Editing a minibinder against DsrE

The target is the sulfur reduction protein DsrE from Desulfobacterales, or possibly one domain of it.

Target sequence: MKKVAFLVQTKDELWEGMRSSLGLVIENNYVTMVVLDQEVEMTDEYKENLEWFVDMEGEFYSNVPANVEKHGFQPITIGELGEKLKEMDTIVPF

Starting minibinder: MSKKLTLEEFVEIRSKRWDRSIEVLEQMIEEDPDGPSAEIIKRILRRVKKNRELMDDIFKDIFREKLNN

Here is the predicted structure of the unmutated complex.
């Protein structure tokens, strides 16, 4: 069991970031997914994966207000992210 | 800790953290290479290795925020 942070900042990787986060949380890891600087495209597939991720106790954050307001992401600042990353066993950028 | 952190010192700490992240992922694969998560972790490892520059940029933004606070 590991604490894993996914830092998803590249627009074209939003989907793969979501899938990879889900893949680890269903394998009994503590997963935090952070979407940085991009507004998610909330397709039906993304939504289904995010719901499963949350059912498995995954945490999801964004520094983009639209993601927080429209899609239920928890807000996070870059400074708060720095503190959270101190807790992580591994950090995965997309 | 009693000494203020320079950018150069922060870059070194970040580089060690990147190395540690790779080491952890490699250990997870080696401990269970035929396990259900092995292929997912291998894909993640490739992304970490490919995205060093992206990680550097995120950590730079974090460092600048801590300096201003």
């Amino acid at each position: 069991m590991k604490k894993v942070a996914f830092l998803v900042q590249t627009k074209d990787e939003l989907w793969e970031g979501m899938r990879s986060s889900l893949g680890l949380v269903i394998e009994n890891n503590y997963v935090t997914m952070v979407v940085l600087d991009q507004e998610v495209e909330m397709t039906d597939e993304y939504k289904e994966n995010l719901e499963w991720f949350v059912d498995m106790e995954g945490e999801f954050y964004s520094n983009v207000p639209a993601n927080v307001e429209k899609h239920g992401f928890q807000p996070i600042t870059i400074g708060e992210l720095g503190e959270k990353l101190k807790e992580m066993d591994t950090i995965v950028p997309f | 800790m009693s000494k203020k952190l320079t950018l150069e010192e922060f870059v070194e700490i970040r580089s060690k953290r990147w190395d540690r992240s790779i080491e952890v992922l490699e250990q997870m694969i080696e401990e269970d290479p035929d396990g259900p998560s092995a292929e997912i972790i291998k894909r993640i490892l490739r992304r970490v290795k490919k995205n060093r520059e992206l990680m550097d940029d995120i950590f730079k933004d974090i460092f600048r925020e801590k300096l201003n606070n």

Every structure and every change in binding described here is a computer prediction, and none has been measured in the lab.

Q: Can you tell me whether predicted binding gets worse or better with p.Met28Leu/p.Arg47Leu?

A: Much worse, most likely, so the starting design remains the incumbent, the best so far. Met28, in the binder's first helix, rests against target Lys2. Arg47, in its second, forms a salt bridge with target Glu13 and lies against Phe94. Leucine cannot pair with glutamate, which may matter, but the mutant has no reliable placement in which to examine either edit.

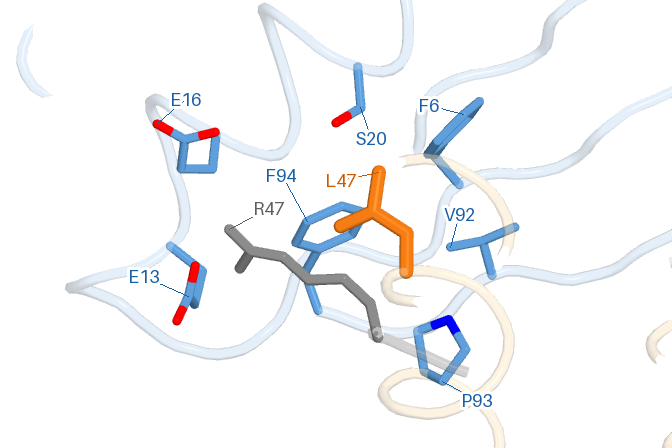
The p.Arg47Leu mutant laid onto the earlier pose near target Glu13 and Phe94, with the old side chain gray, the new one orange and target residues blue. Dashes in these pictures mark polar contacts in a single prediction; some don't hold up in repeat predictions, and the text doesn't count them.

Q: Does p.Arg14Gln/p.Ile58Leu help or hurt?

A: It is predicted to hurt badly. Arg14, in the first helix, has no lasting contact with the target, while Ile58, in the third, meets target Leu7 and Leu36. Leucine keeps the hydrophobic character and moves a branch, yet the model finds no convincing complex. The old contacts do not explain so large a loss.

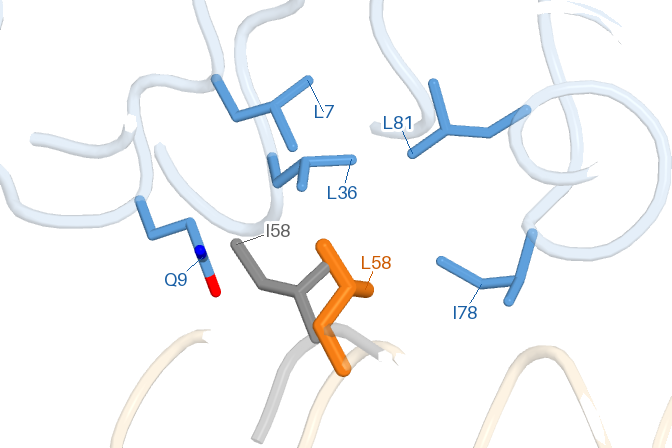
The p.Ile58Leu edit beside target Leu7 and Leu36.

Q: Tighter or looser predicted binding after p.Leu5Met/p.Arg14Gly?

A: Far tighter, by prediction, and this mutant becomes the incumbent. Leu5, in the binder's opening loop, makes no steady contact, but the longer methionine reaches target Gly82. Position 14 stays clear of the target. The binder shifts, bringing its Phe10 against target Ile78, Leu81 and Gly82, while giving up a hydrogen bond to target Thr90 and contacts with Gly23 and Gln9. Glycine leaves room on a helix for a bulky neighbor, so covering this patch plausibly drives the gain, though neither edit can claim it alone.

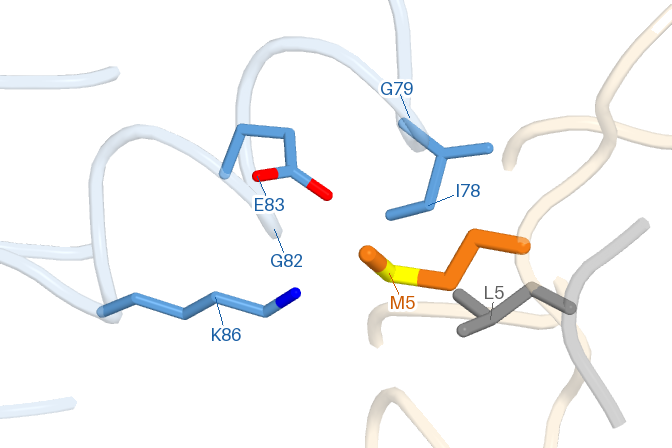
The p.Leu5Met edit near target Gly82, with the old binder laid onto the new pose.

Q: Would you expect p.Met5Leu/p.Val24Thr to bind more tightly or more loosely than the incumbent?

A: More loosely, the model says. Restoring leucine loses the contact with target Gly82. In the first helix, Thr24 keeps valine's contacts with target Lys2 and Asp89 and adds a hydrogen bond to the Asp89 backbone. The pose shifts, and binder Arg17 bonds to the backbone of target Leu85 and Met88, but binder Phe10 leaves its patch. That suggests Met5 supports the Phe10 packing, and that the added hydrogen bonds are poor compensation.

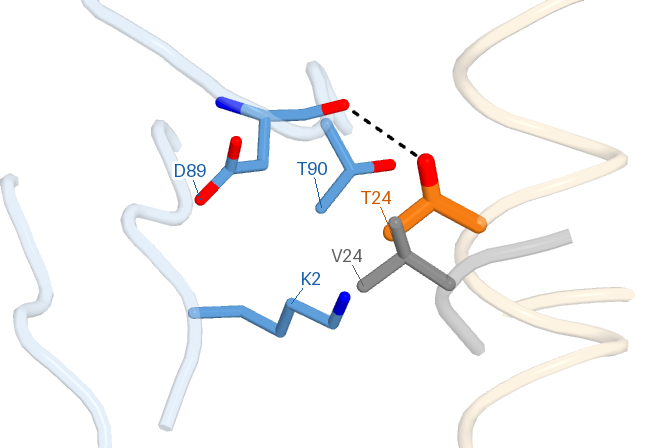
The p.Val24Thr edit beside target Lys2 and Asp89.

Q: Is predicted binding worse or better with p.Phe59Ile/p.Glu65Phe?

A: Much worse, most likely. Both sit in the third helix. Phe65 replaces a glutamate uncomfortably near target Asp37 and touches target Leu36, Asn63, Thr77 and Ile78. Meanwhile Ile59 loses the contact that phenylalanine makes with target Ile91, and binder Ile13 leaves target Gly82. The ring at 59 may matter more than the new packing at 65.

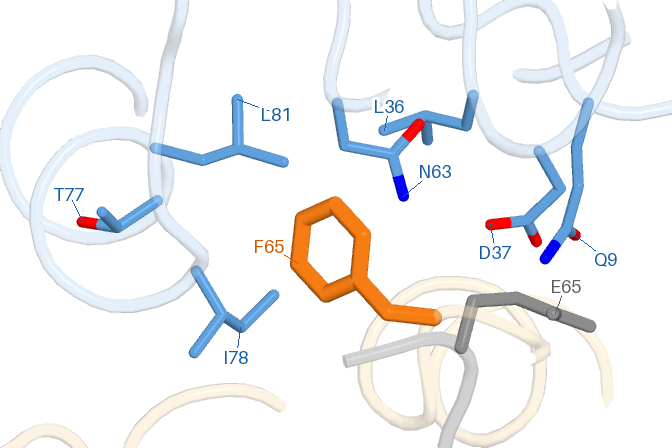
The p.Glu65Phe edit among target Leu36, Asp37, Asn63, Thr77 and Ile78.

Q: Does p.Met5Phe/p.Ser37Asn help or hurt?

A: It hurts greatly in the prediction, leaving the binder's position uncertain. In the incumbent, Met5 touches target Gly82, while Ser37, in the loop before the second helix, nestles against target Gly23 and Glu27 with hydrogen bonds involving backbone atoms. Both replacements are bulkier, and either could crowd a close approach to a target glycine.

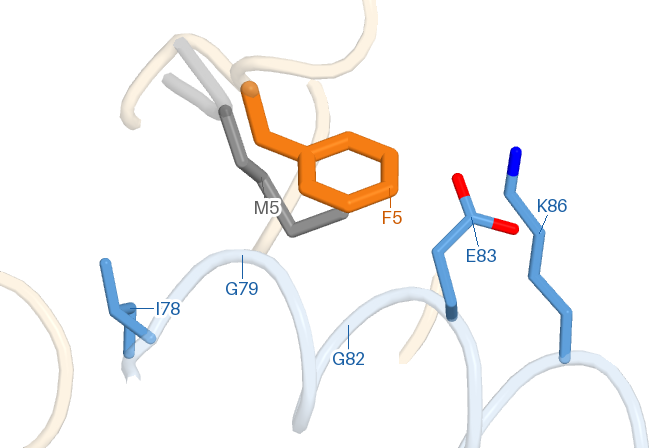
The p.Met5Phe edit near target Gly82 and Glu83.

Q: Tighter or looser in the model after p.Arg43Trp/p.Phe63Val?

A: Much looser, with no dependable modelled complex. Arg43, in the second helix, pairs with target Glu16, and Phe63, in the third, leans on target Ile78. Tryptophan removes the charge and valine shortens the hydrophobic reach, so either could be responsible.

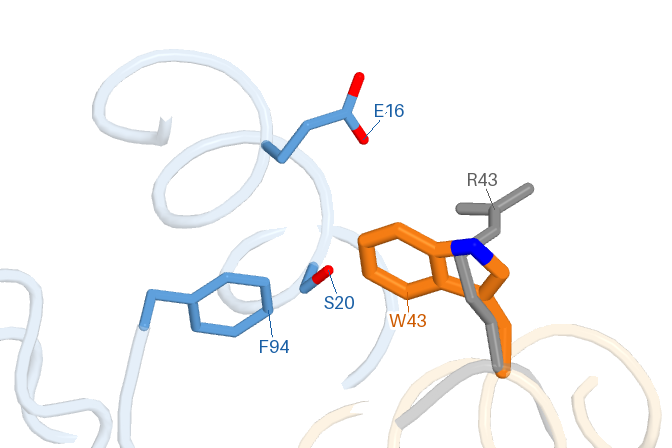
The p.Arg43Trp edit near target Glu16, Ser20 and Phe94.

Q: Should p.Leu25Phe/p.Phe63Pro hold the target more tightly or more loosely than the incumbent?

A: Far more loosely, by prediction, and without a settled pose. Leu25, in the first helix, fits against target Thr90, where a ring may be too large. Proline at 63 removes the ring that meets target Ile78 and, lacking a backbone amide hydrogen, may also disrupt the third helix.

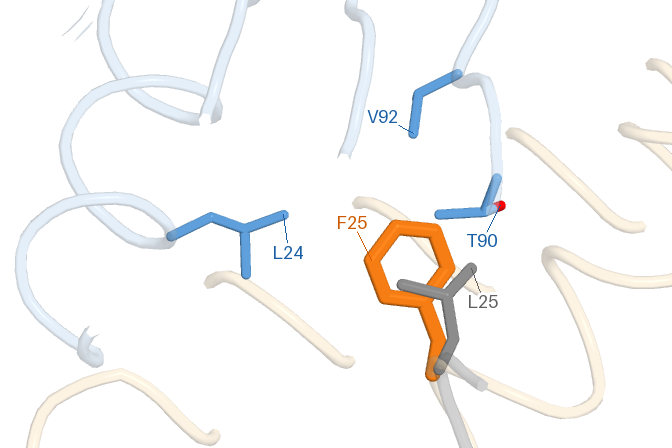
The p.Leu25Phe edit near target Leu24, Thr90 and Val92.

Q: Can you tell whether p.Arg17Glu/p.Trp18Ile makes predicted binding worse or better?

A: Considerably worse, most likely. In the first helix, Arg17 touches target Lys86 and Ile91 and donates a hydrogen bond to the Lys86 backbone. Glutamate cannot donate that bond and keeps only the Ile91 contact. Trp18 covers target Pro93, whereas isoleucine merely grazes Ile91. Binder Met55 and Phe59 now meet Pro93, apparently without making up the difference.

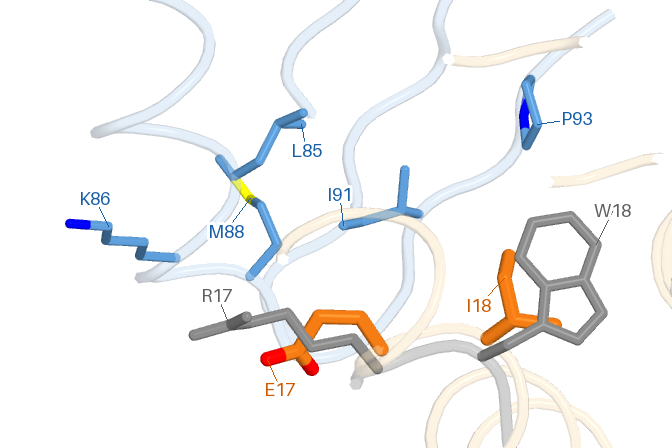
The p.Arg17Glu/p.Trp18Ile edits near target Lys86, Ile91 and Pro93.

Q: Does p.Phe10Ile/p.Arg17Val help or hurt?

A: The prediction is that it hurts a lot. Phe10, in the first helix, spans target Ile78, Leu81, Gly82 and Leu85, but isoleucine reaches only Gly82. Val17 touches target Thr90 and Ile91 but loses the hold on Lys86. Binder Ile13 and Phe59 also lose contacts. These shorter side chains seem unable to keep the first helix seated against the target's helix.

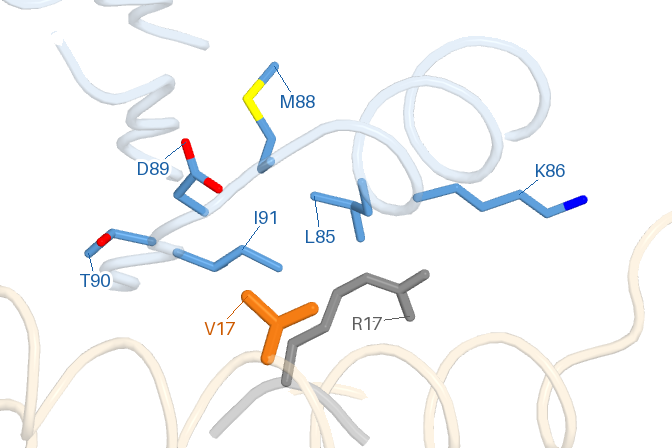
The p.Arg17Val edit near target Lys86, Thr90 and Ile91.

Q: Tighter or looser predicted binding after p.Met28Leu/p.Arg43His?

A: Much looser, and the model cannot place the mutant with confidence. Met28 now touches target Leu24 as well as Lys2, and leucine may lack the reach. Histidine is shorter than arginine and mostly neutral, so it probably replaces the salt bridge to target Glu16 poorly.

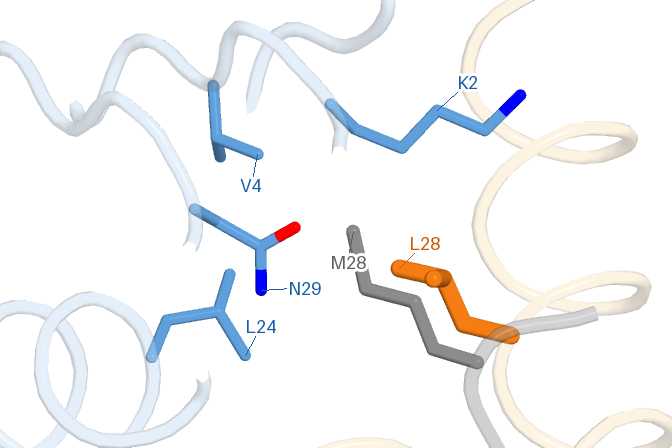
The p.Met28Leu edit beside target Lys2 and Leu24.

Q: Would you expect a tighter or looser hold than the incumbent's from p.Val24Thr/p.Arg43Leu?

A: A far looser one is predicted, with no trustworthy pose. Threonine adds polarity where Val24 meets target Lys2 and Asp89, and leucine cannot pair with target Glu16. Thr24 allowed a defined complex earlier, whereas tryptophan, histidine and leucine at 43 all coincide with losing one. Suspicion falls on the missing charge, although each comes with another edit.

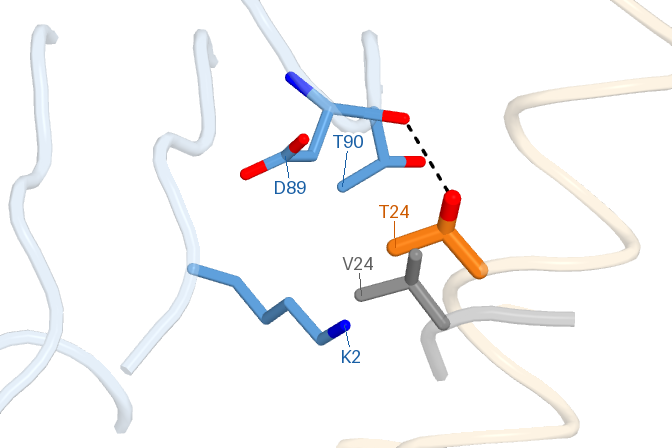
The p.Val24Thr edit near target Lys2, Asp89 and Thr90.

Q: Does predicted binding get worse or better with p.Ile62Tyr/p.Glu65Arg?

A: Much worse, most likely, and the binding mode is unresolved. Ile62, in the third helix, fits against target Leu7 and Leu36. Arginine at 65 ought to suit target Asp37 better than glutamate does, so the likelier trouble is a large, hydroxyl-bearing ring in that hydrophobic site.

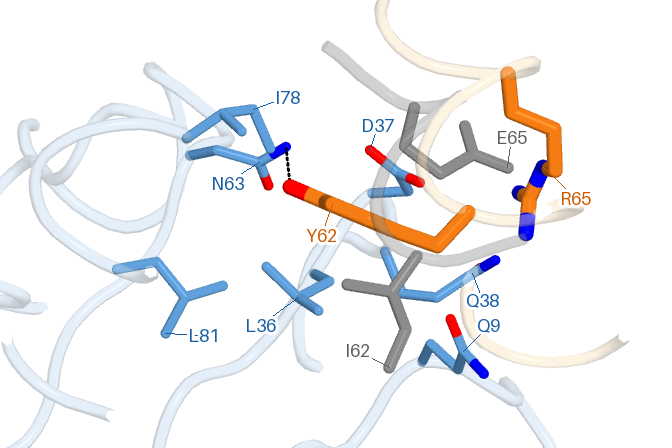
The p.Ile62Tyr/p.Glu65Arg edits near target Leu36, Asp37 and Ile78.

Q: Does p.Met55Ser/p.Lys66Glu help or hurt?

A: It helps, according to the model, and the mutant becomes the incumbent. Both positions are in the third helix. Neither methionine nor serine at 55 steadily touches the target in this pose. Glu66 keeps lysine's contact with target Ile78 and adds a hydrogen bond to target Asn63, whose amide suits a carboxylate. Binder Arg20 also bonds to the target's Met88 backbone, and binder Asn69 to target Asp37. These bonds may explain the gain, but the edits are not separated.

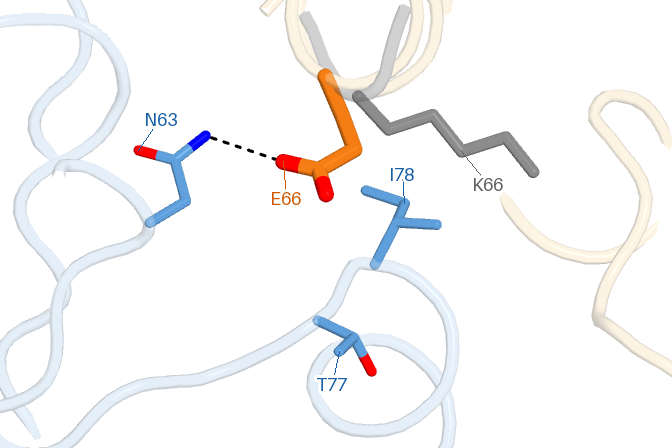
The p.Lys66Glu edit beside target Asn63, Thr77 and Ile78.

Q: Tighter or looser in the model after p.Phe10Leu/p.Ile58Leu?

A: Far looser, with no credible modelled arrangement. Phe10 covers the target patch from Ile78 to Leu85, and Ile58 now sits against target Pro93. Leucine keeps both positions hydrophobic, so shape may matter here as much as greasiness.

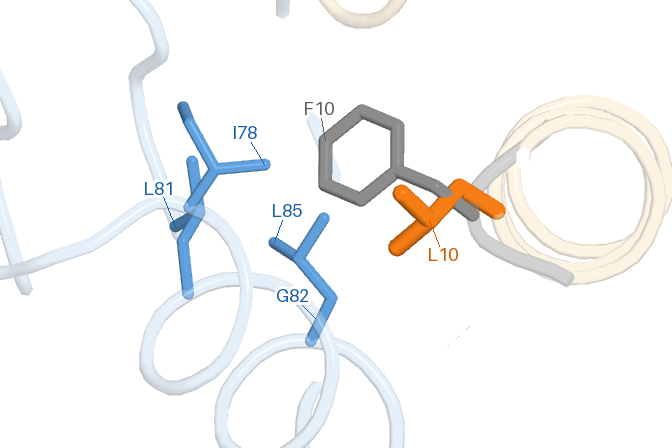
The p.Phe10Leu edit facing target Ile78, Leu81, Gly82 and Leu85.

Q: Should p.Ile44Phe/p.Arg47Tyr bind more tightly or more loosely than the incumbent?

A: Much more loosely, the model says. In the second helix, Phe44 keeps isoleucine's contacts with target Phe6, Ser20 and Val92 and adds Phe94. Tyr47 also touches Phe94, but the salt bridge to target Glu13 is gone. Other contacts reshuffle, and binder Arg20 loses its bond to target Met88. Extra aromatic packing seems a poor exchange for the charge pair.

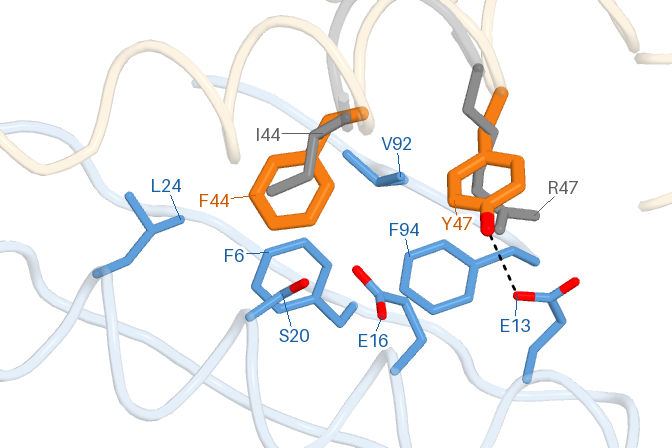
The p.Ile44Phe/p.Arg47Tyr edits near target Phe6, Glu13, Val92 and Phe94.

Q: Can you say whether predicted binding is worse or better with p.Arg47Tyr/p.Glu65Arg?

A: Much worse, most likely. Arg65 turns the repulsion with target Asp37 into a salt bridge. Tyr47, however, gives up the bridge to target Glu13 and only brushes Pro93 and Phe94. Hydrogen bonds to target Met88, Glu27 and Gln9 disappear, though one forms to Lys86. The new charge pair apparently cannot cover these losses.

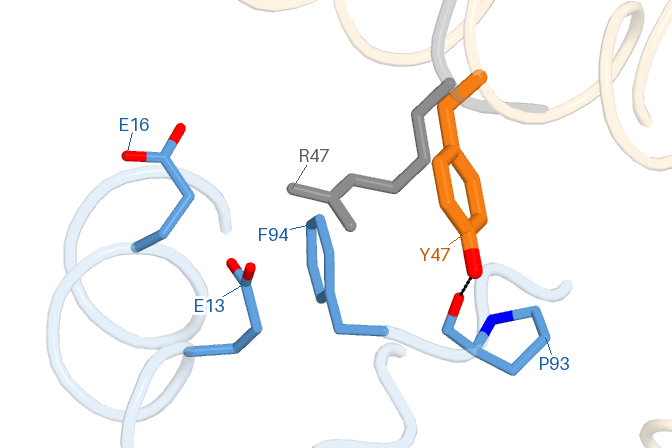
The p.Arg47Tyr edit near target Glu13, Pro93 and Phe94.

Q: Does p.Trp18Phe/p.Arg47Tyr help or hurt?

A: It is predicted to hurt severely. Phe18 preserves tryptophan's contact with target Pro93. Tyr47 lies against target Pro93 and Phe94 and even bonds to the Pro93 backbone, but again leaves Glu13 without its salt bridge. Binder Arg17 gains backbone bonds while Arg20 loses its own. Tyrosine at 47 fares badly with every partner edit, which points toward arginine's charge without isolating it.

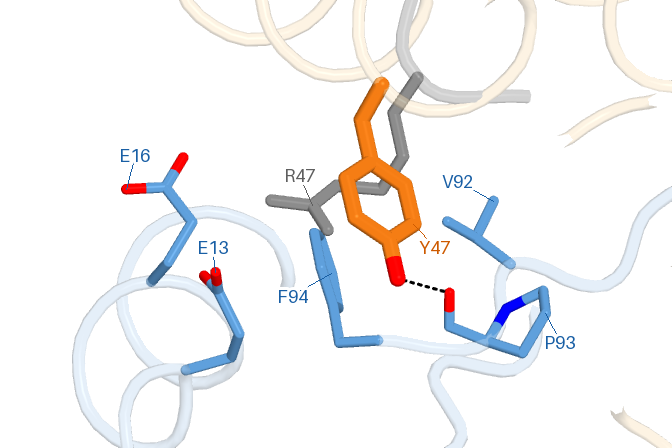
The p.Arg47Tyr edit beside target Glu13, Val92, Pro93 and Phe94.

Q: Tighter or looser predicted binding after p.Phe10Leu/p.Arg17Ala?

A: Much looser, by prediction. Leu10 scarcely reaches target Gly82 and leaves the rest of phenylalanine's patch. Ala17 keeps target Ile91 but loses Lys86, and binder Ile13 and Ser37 lose contacts too. As with p.Phe10Ile/p.Arg17Val, smaller side chains seem to leave this face poorly covered.

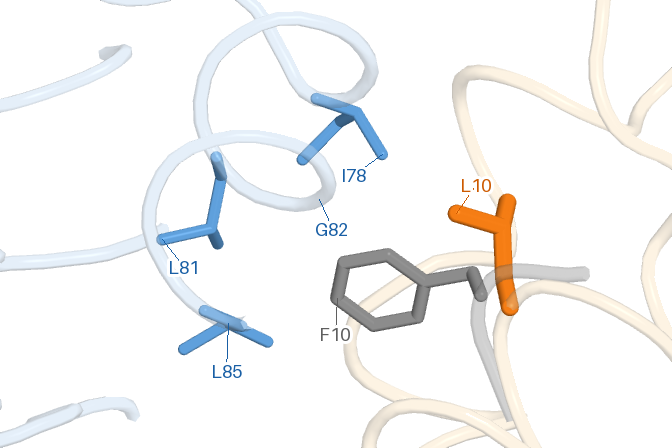
The p.Phe10Leu edit near target Ile78, Leu81, Gly82 and Leu85.

The best design overall carries p.Leu5Met/p.Arg14Gly/p.Met55Ser/p.Lys66Glu. It is predicted to bind far better than the starting design, with a confidently modelled interface.

Final sequence: MSKKMTLEEFVEIGSKRWDRSIEVLEQMIEEDPDGPSAEIIKRILRRVKKNRELSDDIFKDIFREELNN

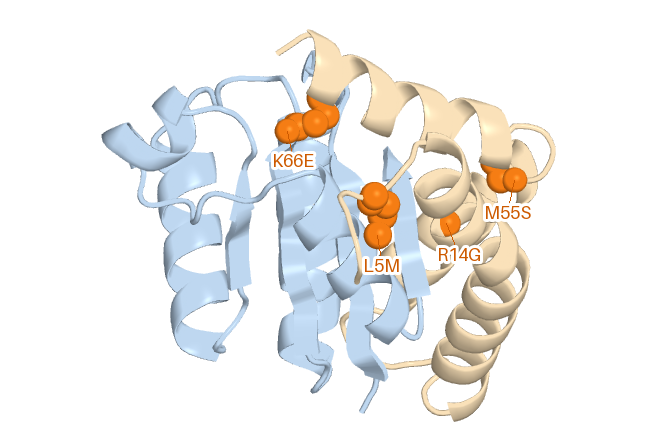
The whole final complex, with the target pale blue, the binder pale orange and the side chains that differ from the start as orange spheres.

What does this target want from a binder? Since the edits come in pairs, each preference is an inference. The predictions favor covering the target helix around Gly82 with a broad aromatic ring at binder position 10, flanked by flexible Met5 and hydrophobic Ile13. They favor positive charges at binder 43 and 47, facing target Glu16 and Glu13, and a long arginine at 17 reaching target Lys86 and Ile91.

Along the target's strands, the predictions favor well-fitted hydrophobic side chains: binder Trp18 and Ile58 at Pro93, Phe59 at Ile91, Ile44 at Phe6 and Val92, and Ile62 at Leu7 and Leu36. At the edges, they favor a small Ser37 by target Gly23 and a hydrogen-bond acceptor such as Glu66 for target Asn63.

They disfavor shrinking binder Phe10, neutralizing Arg43 or Arg47, adding bulk at snug sites and putting proline in the third helix. An added ring, hydrogen bond or salt bridge does not appear to pay when it comes at the expense of those anchors.